The target was an Lsr2 family protein from Curtobacterium, possibly a single domain of it.

Target sequence: MAQKVTVQLVDDLDDSPIAPGEGRTVEFAFDGSSYEIDLTDDNVDKFREAISDYVAAARKVSGRRSGGAAPKSAPKRGNSEELAKIREWAKENGYEVSTRGRISTQVQEAYAAAH

Starting antibody Fv, numbered sequentially along each chain: VH: QVQLQQSDAELVKPGASVKISCKASGYIFTLYTMHWVKQKPEQGLEWIGYINPYEDRIKYNEKFKGKATLTADKSSSTAYMQLNSLTSEDSAVYFCKMGSKHYWGQGTTLTVSS VL: DIVMTQSQKFMSTSLGNRVSVTCKASQNVNNYLAWFQQKPGQSPKTLIYSASTRFSGVPDRFTGSGSGTDFTLTINNVQSEDLAEYFCQQDDKRPVTFGGGTKLEIK

The two are predicted to dock like this:
Amino acid sequence: MAQKVTVQLVDDLDDSPIAPGEGRTVEFAFDGSSYEIDLTDDNVDKFREAISDYVAAARKVSGRRSGGAAPKSAPKRGNSEELAKIREWAKENGYEVSTRGRISTQVQEAYAAAH
Amino acid sequence: QVQLQQSDAELVKPGASVKISCKASGYIFTLYTMHWVKQKPEQGLEWIGYINPYEDRIKYNEKFKGKATLTADKSSSTAYMQLNSLTSEDSAVYFCKMGSKHYWGQGTTLTVSS
Amino acid sequence: DIVMTQSQKFMSTSLGNRVSVTCKASQNVNNYLAWFQQKPGQSPKTLIYSASTRFSGVPDRFTGSGSGTDFTLTINNVQSEDLAEYFCQQDDKRPVTFGGGTKLEIK
Repeated sequence: MAQKVTVQLVDDLDDSPIAPGEGRTVEFAFDGSSYEIDLTDDNVDKFREAISDYVAAARKVSGRRSGGAAPKSAPKRGNSEELAKIREWAKENGYEVSTRGRISTQVQEAYAAAH
Repeated sequence: QVQLQQSDAELVKPGASVKISCKASGYIFTLYTMHWVKQKPEQGLEWIGYINPYEDRIKYNEKFKGKATLTADKSSSTAYMQLNSLTSEDSAVYFCKMGSKHYWGQGTTLTVSS
Repeated sequence: DIVMTQSQKFMSTSLGNRVSVTCKASQNVNNYLAWFQQKPGQSPKTLIYSASTRFSGVPDRFTGSGSGTDFTLTINNVQSEDLAEYFCQQDDKRPVTFGGGTKLEIK
């Protein structure tokens, strides 16, 4: 008699089954610790939305800057022409921007995705 | 200010297709799912599905598989819903809705008339 | 599918009164419960999300309570502009499902 063994991945949060080709392992870090969690697609979306306000307000840090590299979170003042382009585009697309100062991570990422 | 601006009302014949748009502004489009909801007169609300615009991942209500096709364009921050093989049962108001933040579009009225 | 039941299809009250709209889920939906207000010809407007969190700009006379399967929207000091239909929604599990609605009339 032949025997079939099927491995069923489950969501770590609620034990829901994860079908092959669906869901994924989400990696994140918080307070100096790294975590992995297996999630259904729906729970990936819930996780993304739960942290979205923090991501929108935060300053994105490149992985190449880990280990104490100099901060590169704001555009340099010498790039005023590029900042003006970003501000003009943001206004045309319904984002709130100041005429001076820092451009939020939200606006910078939206601009980069469109260009 | 978060705004979801939907395309104008449509009047179409049975058997046609229609594509309804929902332009998002005032937030990072890829951080939230975009949902679609159907409301017929005198009836409740029915969930059609959502799209995750970060990776174009889509979940449908089984009732609407084959009827609805969801897409998104990150460069214009616009979600789309195409409805195929239209019948009078598809006549309704269709809303887009931002996932967990629960902002609603103004609605798009679809009338399918022979 | 999770069935969301609003047992009160119609409710009638007077200005200044307190009313409670109930919503029962057929399975545990934790706190993934929202309340919407809809007036004729308009899109739904969000009142409450996460069971008890007031949406921006919603008066504090609207209160959401409950968790799991039993949820309540309470409207204190009912005003004339509260004439509307009220829906609950769960989005803990797919498909997302809505209650049948409760129409509030004001005498």

All structures and effects on binding described here were computed, and none was tested by experiment.

## Mutant 1: VH Y32N and VL N30K

Together, VH Y32N in CDR-H1 and VL N30K in CDR-L1 were computed to be favorable. VH Y32 had packed against target E49 and S52 and hydrogen-bonded to S52 and D53. The smaller asparagine kept only the E49 packing and the S52 bond. VH I28 gained contact with target V55, while VH S100 lost its hydrogen bonding to E49. VL position 30 made no steady contact in either form, though lysine may suit this acidic surface at a distance. The contacts did not clearly explain the gain, and neither edit could be credited alone. Both entered the parent sequence.

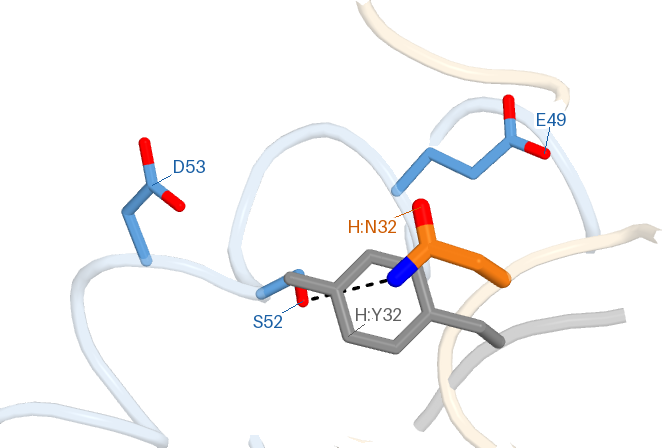
VH Y32N near target E49, S52 and D53, with the old side chain in gray, the new one in orange and target residues in blue. Throughout, dashed lines are the polar contacts of just the one model drawn; the text goes by what most predictions agree on, which may be fewer bonds.

## Mutant 2: VH T33R

VH T33R, in CDR-H1, was computed to be favorable. Threonine had packed on target D45 and hydrogen-bonded to E49. Arginine kept the D45 packing and a backbone hydrogen bond to E49, and it now lay against E49 and formed a salt bridge with it. A long, positive side chain probably suited these acids, which sit one helical turn apart. Among other shifts, the VL D91 backbone bonded to target K46, while hydrogen bonds from VH T30 to target R48 and VH N32 to target S52 were lost. The edit was carried forward.

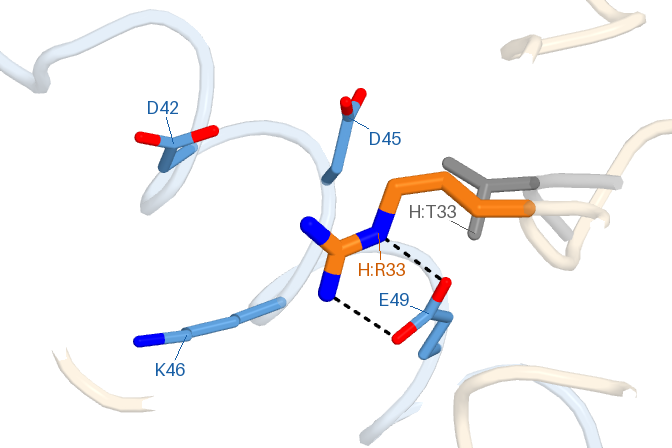
VH T33R with target D42, D45, K46 and E49.

## Mutant 3: VH Y54I

The CDR-H2 edit VH Y54I was computed to be roughly neutral. The tyrosine ring had rested on target R48, which isoleucine only grazed. Neighboring VH E55 gained a salt bridge to that arginine, perhaps offsetting the lost packing. The parent sequence kept Y54.

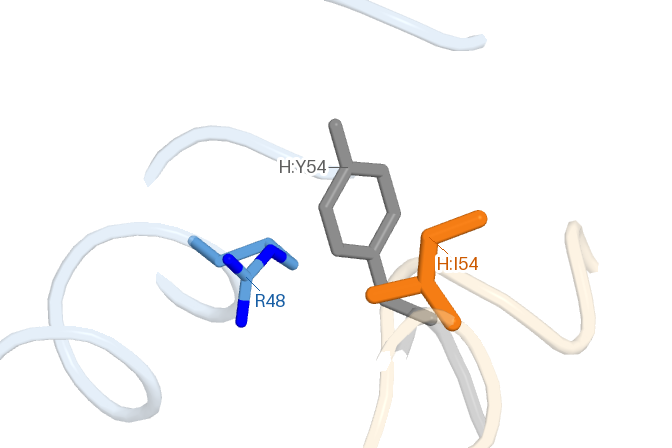
VH Y54I beside target R48.

## Mutant 4: VH L31I and R33H

Combining VH L31I and R33H in CDR-H1 was computed to be strongly unfavorable. In the parent sequence, VH L31 packed on target R48, S52 and V55, and VH R33 engaged D45 and E49. The mutant could not be placed reliably on the target, so its contacts were unknown. Histidine is shorter than arginine and mostly uncharged, and isoleucine branches closer to the backbone than leucine. Either difference could have mattered, and both edits were dropped.

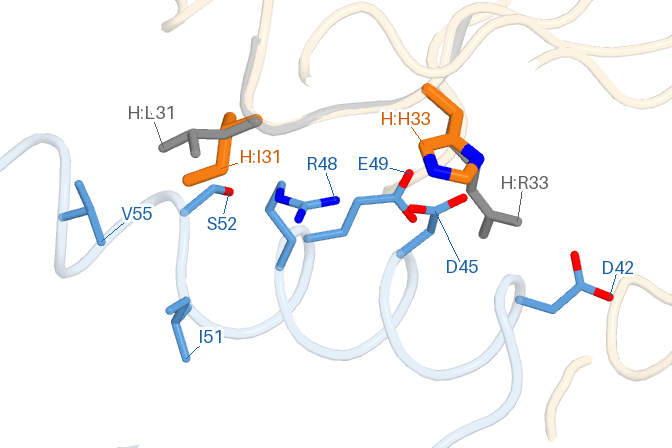
VH L31I and R33H laid onto the parent sequence's pose, with target D42, D45, R48, E49, I51, S52 and V55.

## Mutant 5: VH Y50V and Y54V

The CDR-H2 pair VH Y50V and Y54V was computed to be unfavorable. Valine at VH 50 lost the tyrosine's hydrogen bond to target D42 and found no replacement. Valine at VH 54 hardly reached target R48, which again paired with VH E55. The salt bridge from VH K59 to target D41 and the packing of VL R94 on D42 also disappeared. Shrinking both aromatics may have loosened this end of the interface, but their effects were not separated. Neither edit was kept.

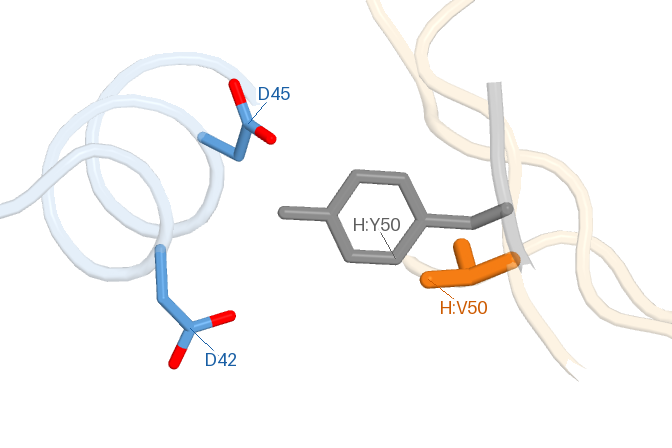
VH Y50V near target D42 and D45.

## Mutant 6: VH R57L

Little change in binding was computed for VH R57L in CDR-H2. Arginine had packed on target D41 and formed salt bridges with D41 and D45, but it also sat near the positive target R48. Leucine kept the packing and removed both the attraction and the repulsion, while VH S100 regained hydrogen bonding to target E49. These changes may have balanced out. The parent sequence retained R57.

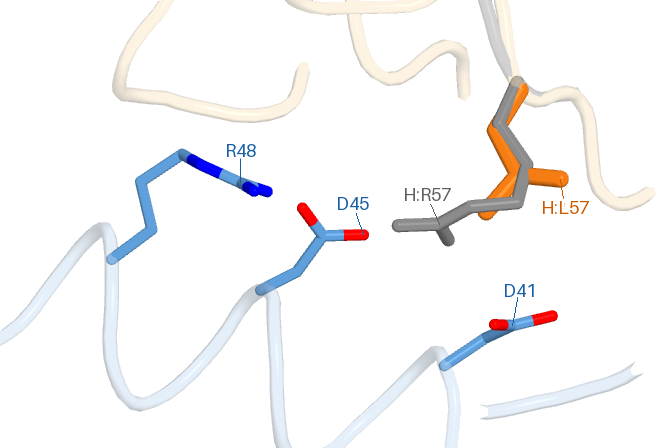
VH R57L with target D41, D45 and R48.

## Mutant 7: VH S100V and VL R94Q

VH S100V in CDR-H3, paired with VL R94Q in CDR-L3, was computed to be about neutral. Valine packed on target E49 as serine had. Glutamine replaced the arginine's packing and salt bridge at target D42 with a hydrogen bond. VH R33 gained a salt bridge to target D45 and VH N32 bonded to S52 again, while CDR-H2 lost contacts with target R24, D42 and D45. A neutral hydrogen-bond donor thus seemed adequate at VL 94 in this combination. The edits were not adopted.

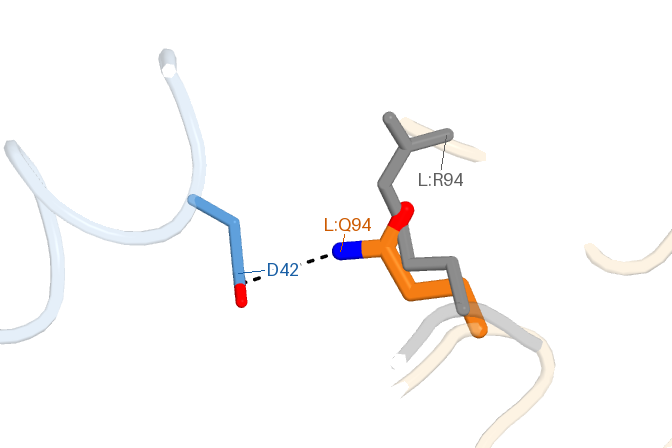
VL R94Q beside target D42.

## Mutant 8: VL R94K

On its own, VL R94K was computed to make no appreciable difference. Lysine preserved the salt bridge to target D42, but lost the packing and came near the like charge of target K46. VH R33 again paired with target D45, while VH Y50, N52 and K59 each lost some contact. VL 94 appeared to accept several polar partners for D42, and arginine stayed.

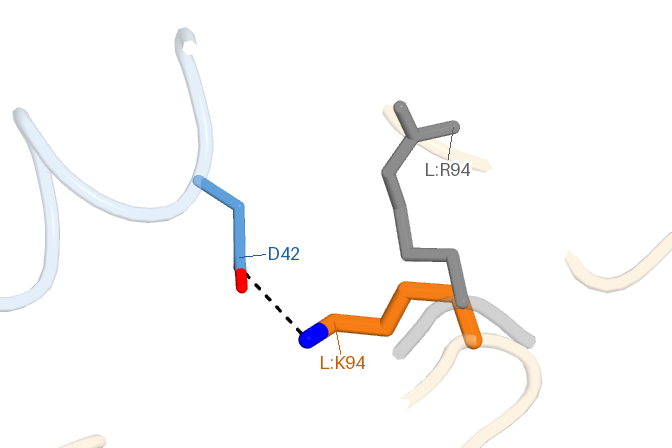
VL R94K beside target D42.

## Mutant 9: VH E55Y

The single CDR-H2 edit VH E55Y was computed to be favorable. Glutamate had formed a salt bridge with target R24, on a strand beside the contacted helix. Tyrosine instead packed against both R24 and R48. An aromatic ring can lie along an arginine's aliphatic stem or its flat, charged end, which may explain the benefit. Hydrogen bonds returned between the VH T30 backbone and target R48 and between VH N32 and target S52. VH R57 no longer crowded R48, although VL D91 lost its bond to target K46. Y55 joined the parent sequence.

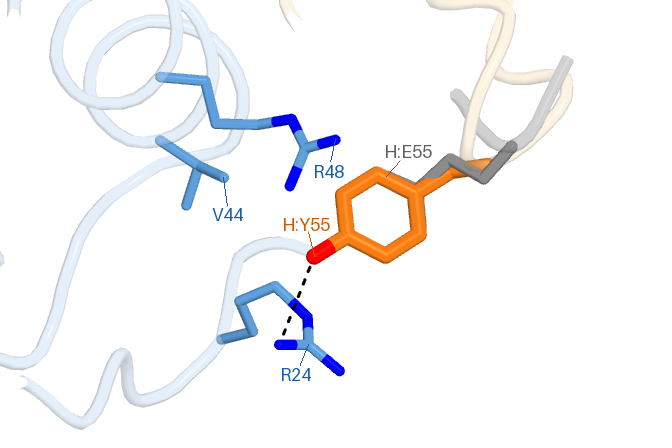
VH E55Y with target R24, V44 and R48.

## Mutant 10: VH Y50N and Y55E

Making VH Y50N together with the reversion VH Y55E was computed to be roughly neutral. Asparagine lost the hydrogen bond to target D42 and made no steady contact. Glutamate traded packing on target R24 and R48 for its former R24 salt bridge, and the VL D91 backbone again bonded to target K46. These contacts did not explain why undoing a favorable edit cost so little. The result suggested that the VH Y50 hydrogen bond was dispensable here and that the advantage of VH Y55 depended on context. The parent sequence was unchanged.

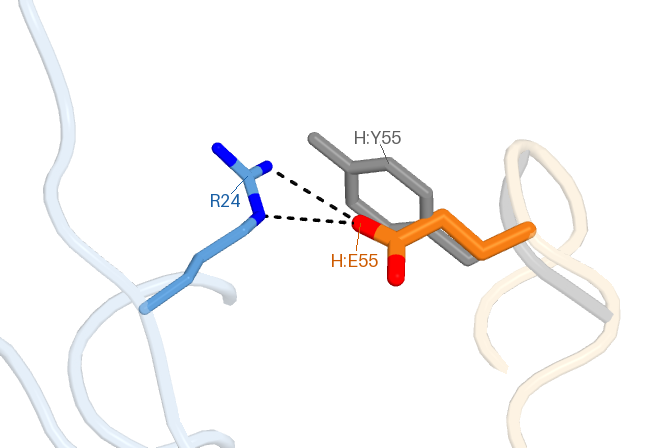
VH Y55E near target R24, with the old binder laid onto the new pose.

## Mutant 11: VH Y50H and K101H

A strongly unfavorable effect was computed for VH Y50H in CDR-H2 combined with VH K101H in CDR-H3. VH Y50 had hydrogen-bonded to target D42, and VH K101 had formed a salt bridge with D53. The mutant had no dependable binding pose. Since position 50 had tolerated asparagine, losing the lysine's charge and reach was a plausible cause, but a poor fit of histidine at 50 could not be excluded. Both edits were discarded.

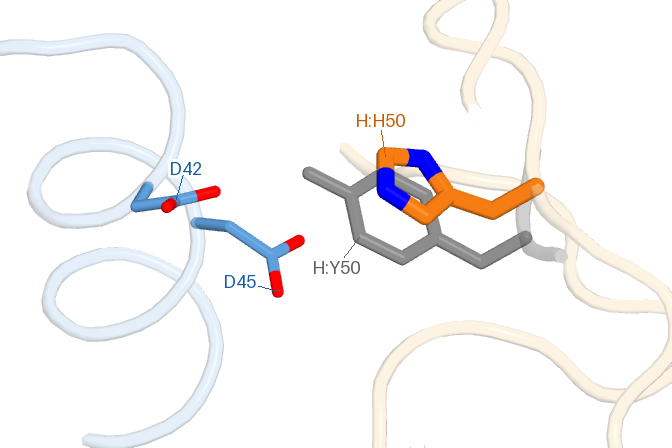
VH Y50H near target D42 and D45.

## Mutant 12: VH R33Y and S100T

VH R33Y with VH S100T was computed to be highly unfavorable. Both original residues had packed on target E49, and the arginine also supplied a salt bridge. The new complex was too uncertain for contacts to be assigned. Valine had been tolerated at VH 100 and resembles threonine in shape, so suspicion fell mainly on the bulky, uncharged ring at VH 33, although it was not tested alone. Neither edit was retained.

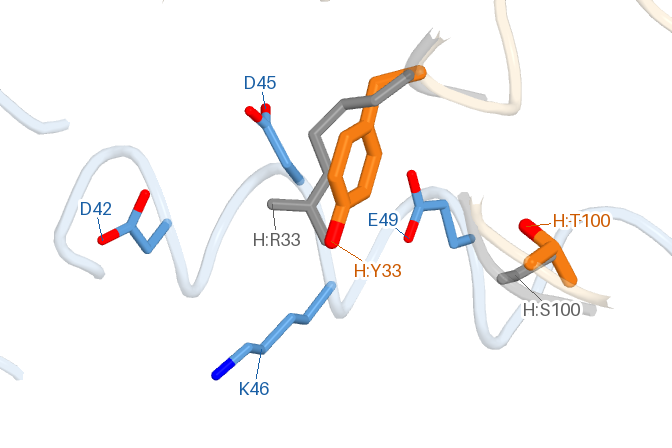
VH R33Y and S100T laid onto the parent sequence's pose, with target D42, D45, K46 and E49.

## Mutant 13: VH Y55V

For VH Y55V, the computed effect was unfavorable. Valine made no steady contact where tyrosine had packed on target R24 and R48. VH I28, T30 and N32 lost contacts with target V55, R48 and S52, respectively. VH R57 and VL D91 gained hydrogen bonds, but R57 again approached the like charge of target R48. Valine probably offered neither the ring's reach nor glutamate's charge pairing. Tyrosine remained in the parent sequence.

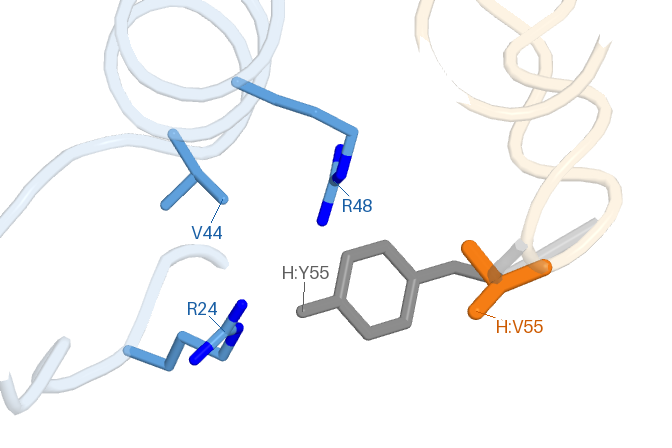
VH Y55V with target R24, V44 and R48.

## Mutant 14: VH L31P

Proline in CDR-H1, introduced by VH L31P, was computed to be unfavorable. It still packed on target R48 and S52 but lost leucine's hydrophobic contact with target V55. VH I28 also left that valine, and VH T30 and N32 lost their hydrogen bonds. New contacts from VH Y55 to target V44 and R48, and from VL D91 to K46, evidently did not compensate. Proline's short reach and constrained backbone may have disturbed the loop's fit. Leucine was kept.

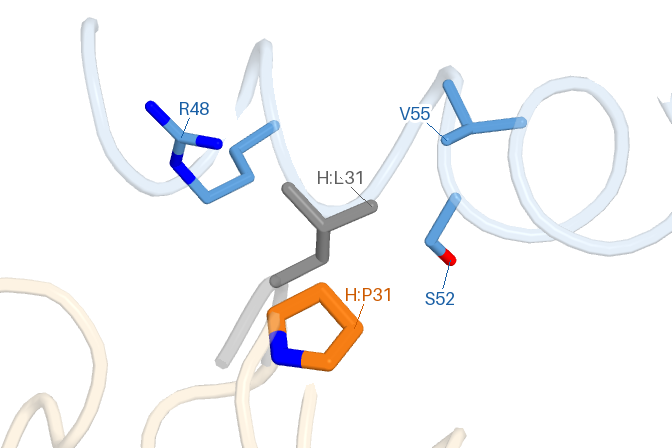
VH L31P with target R48, S52 and V55.

## Mutant 15: VH I28P

VH I28P, also in CDR-H1, was computed to leave binding about the same. Isoleucine had packed on target V55 and A56, whereas proline touched only A56. VH Y55 also lost its packing on target R48. Position 28 seemed more forgiving of proline than position 31, perhaps because it lay at the edge of the interface. The edit was not carried forward.

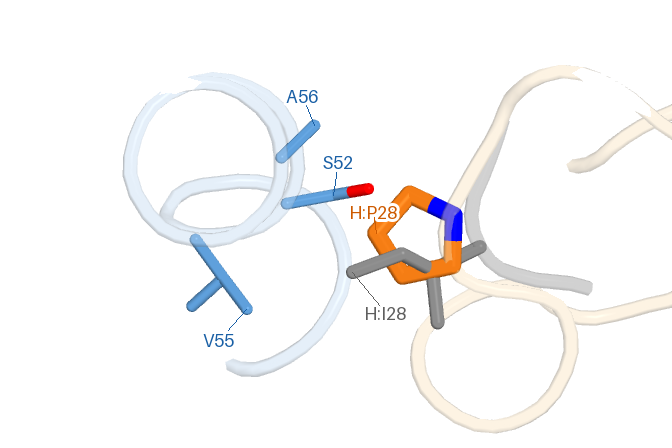
VH I28P near target S52, V55 and A56.

## Mutant 16: VH R33K and Y55E

Pairing VH R33K with VH Y55E was computed to be strongly unfavorable. Lysine packed and formed a salt bridge with target D45 but lost all of arginine's contacts with E49. Glutamate paired with target R24 while sitting close to the negative D45. VH R57 and VL K30 approached like charges at target R48 and K46, respectively, and VH I28, T30 and N32 lost contacts. Because Y55E had been tolerated in mutant 10, the loss of E49 engagement at VH 33 was the likelier cause, though the edits may have acted together. Both were rejected.

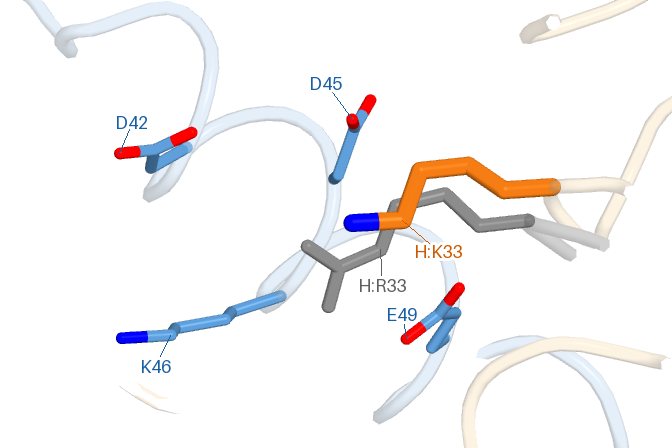
VH R33K with target D42, D45, K46 and E49.

## Overall result

The best design was mutant 9, carrying VH Y32N, T33R and E55Y and VL N30K. Its binding was computed to be much more favorable than that of the starting antibody, with moderate confidence in the modeled interface.

Final sequence: VH: QVQLQQSDAELVKPGASVKISCKASGYIFTLNRMHWVKQKPEQGLEWIGYINPYYDRIKYNEKFKGKATLTADKSSSTAYMQLNSLTSEDSAVYFCKMGSKHYWGQGTTLTVSS VL: DIVMTQSQKFMSTSLGNRVSVTCKASQNVKNYLAWFQQKPGQSPKTLIYSASTRFSGVPDRFTGSGSGTDFTLTINNVQSEDLAEYFCQQDDKRPVTFGGGTKLEIK

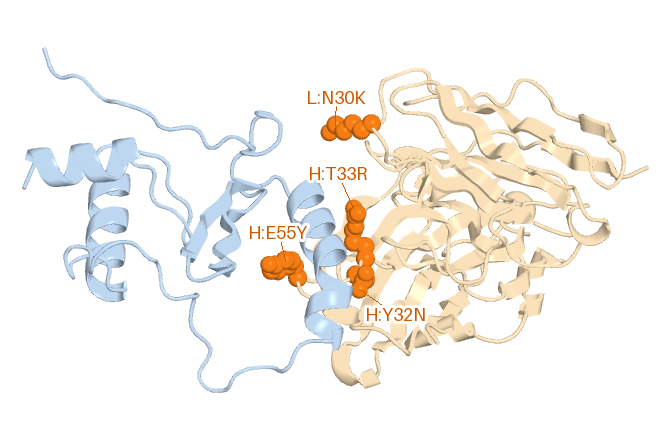
The whole final complex, with the target in pale blue, the binder in pale orange and side chains that differ from the start as orange spheres.

## What the predictions favored

The predictions favored a binder that met the acidic helical face from target D41 to D53 with positive and hydrogen-bonding side chains. The clearest preference was arginine at VH 33, spanning target D45 and E49. Mutants with histidine, tyrosine or lysine there all fared far worse, each alongside another edit, so positive charge alone appeared insufficient. VH K101, opposite target D53, also seemed worth preserving, on less direct evidence.

The other favored features were tyrosine at VH 55, against target R24 and R48, and leucine at VH 31, reaching target V55. VH N32 and VL K30 were supported only as a pair. VL Y32 and D92 contacted target K46 but were never varied.

VH 28, 54, 57 and 100 and VL 94 tolerated substitutions without gain, as did VH 50 with asparagine in one combination. The predictions argued against valine at VH 55, proline at VH 31, valines at both VH 50 and 54, histidines at both VH 50 and 101, and edits that drew VH 33 away from target E49.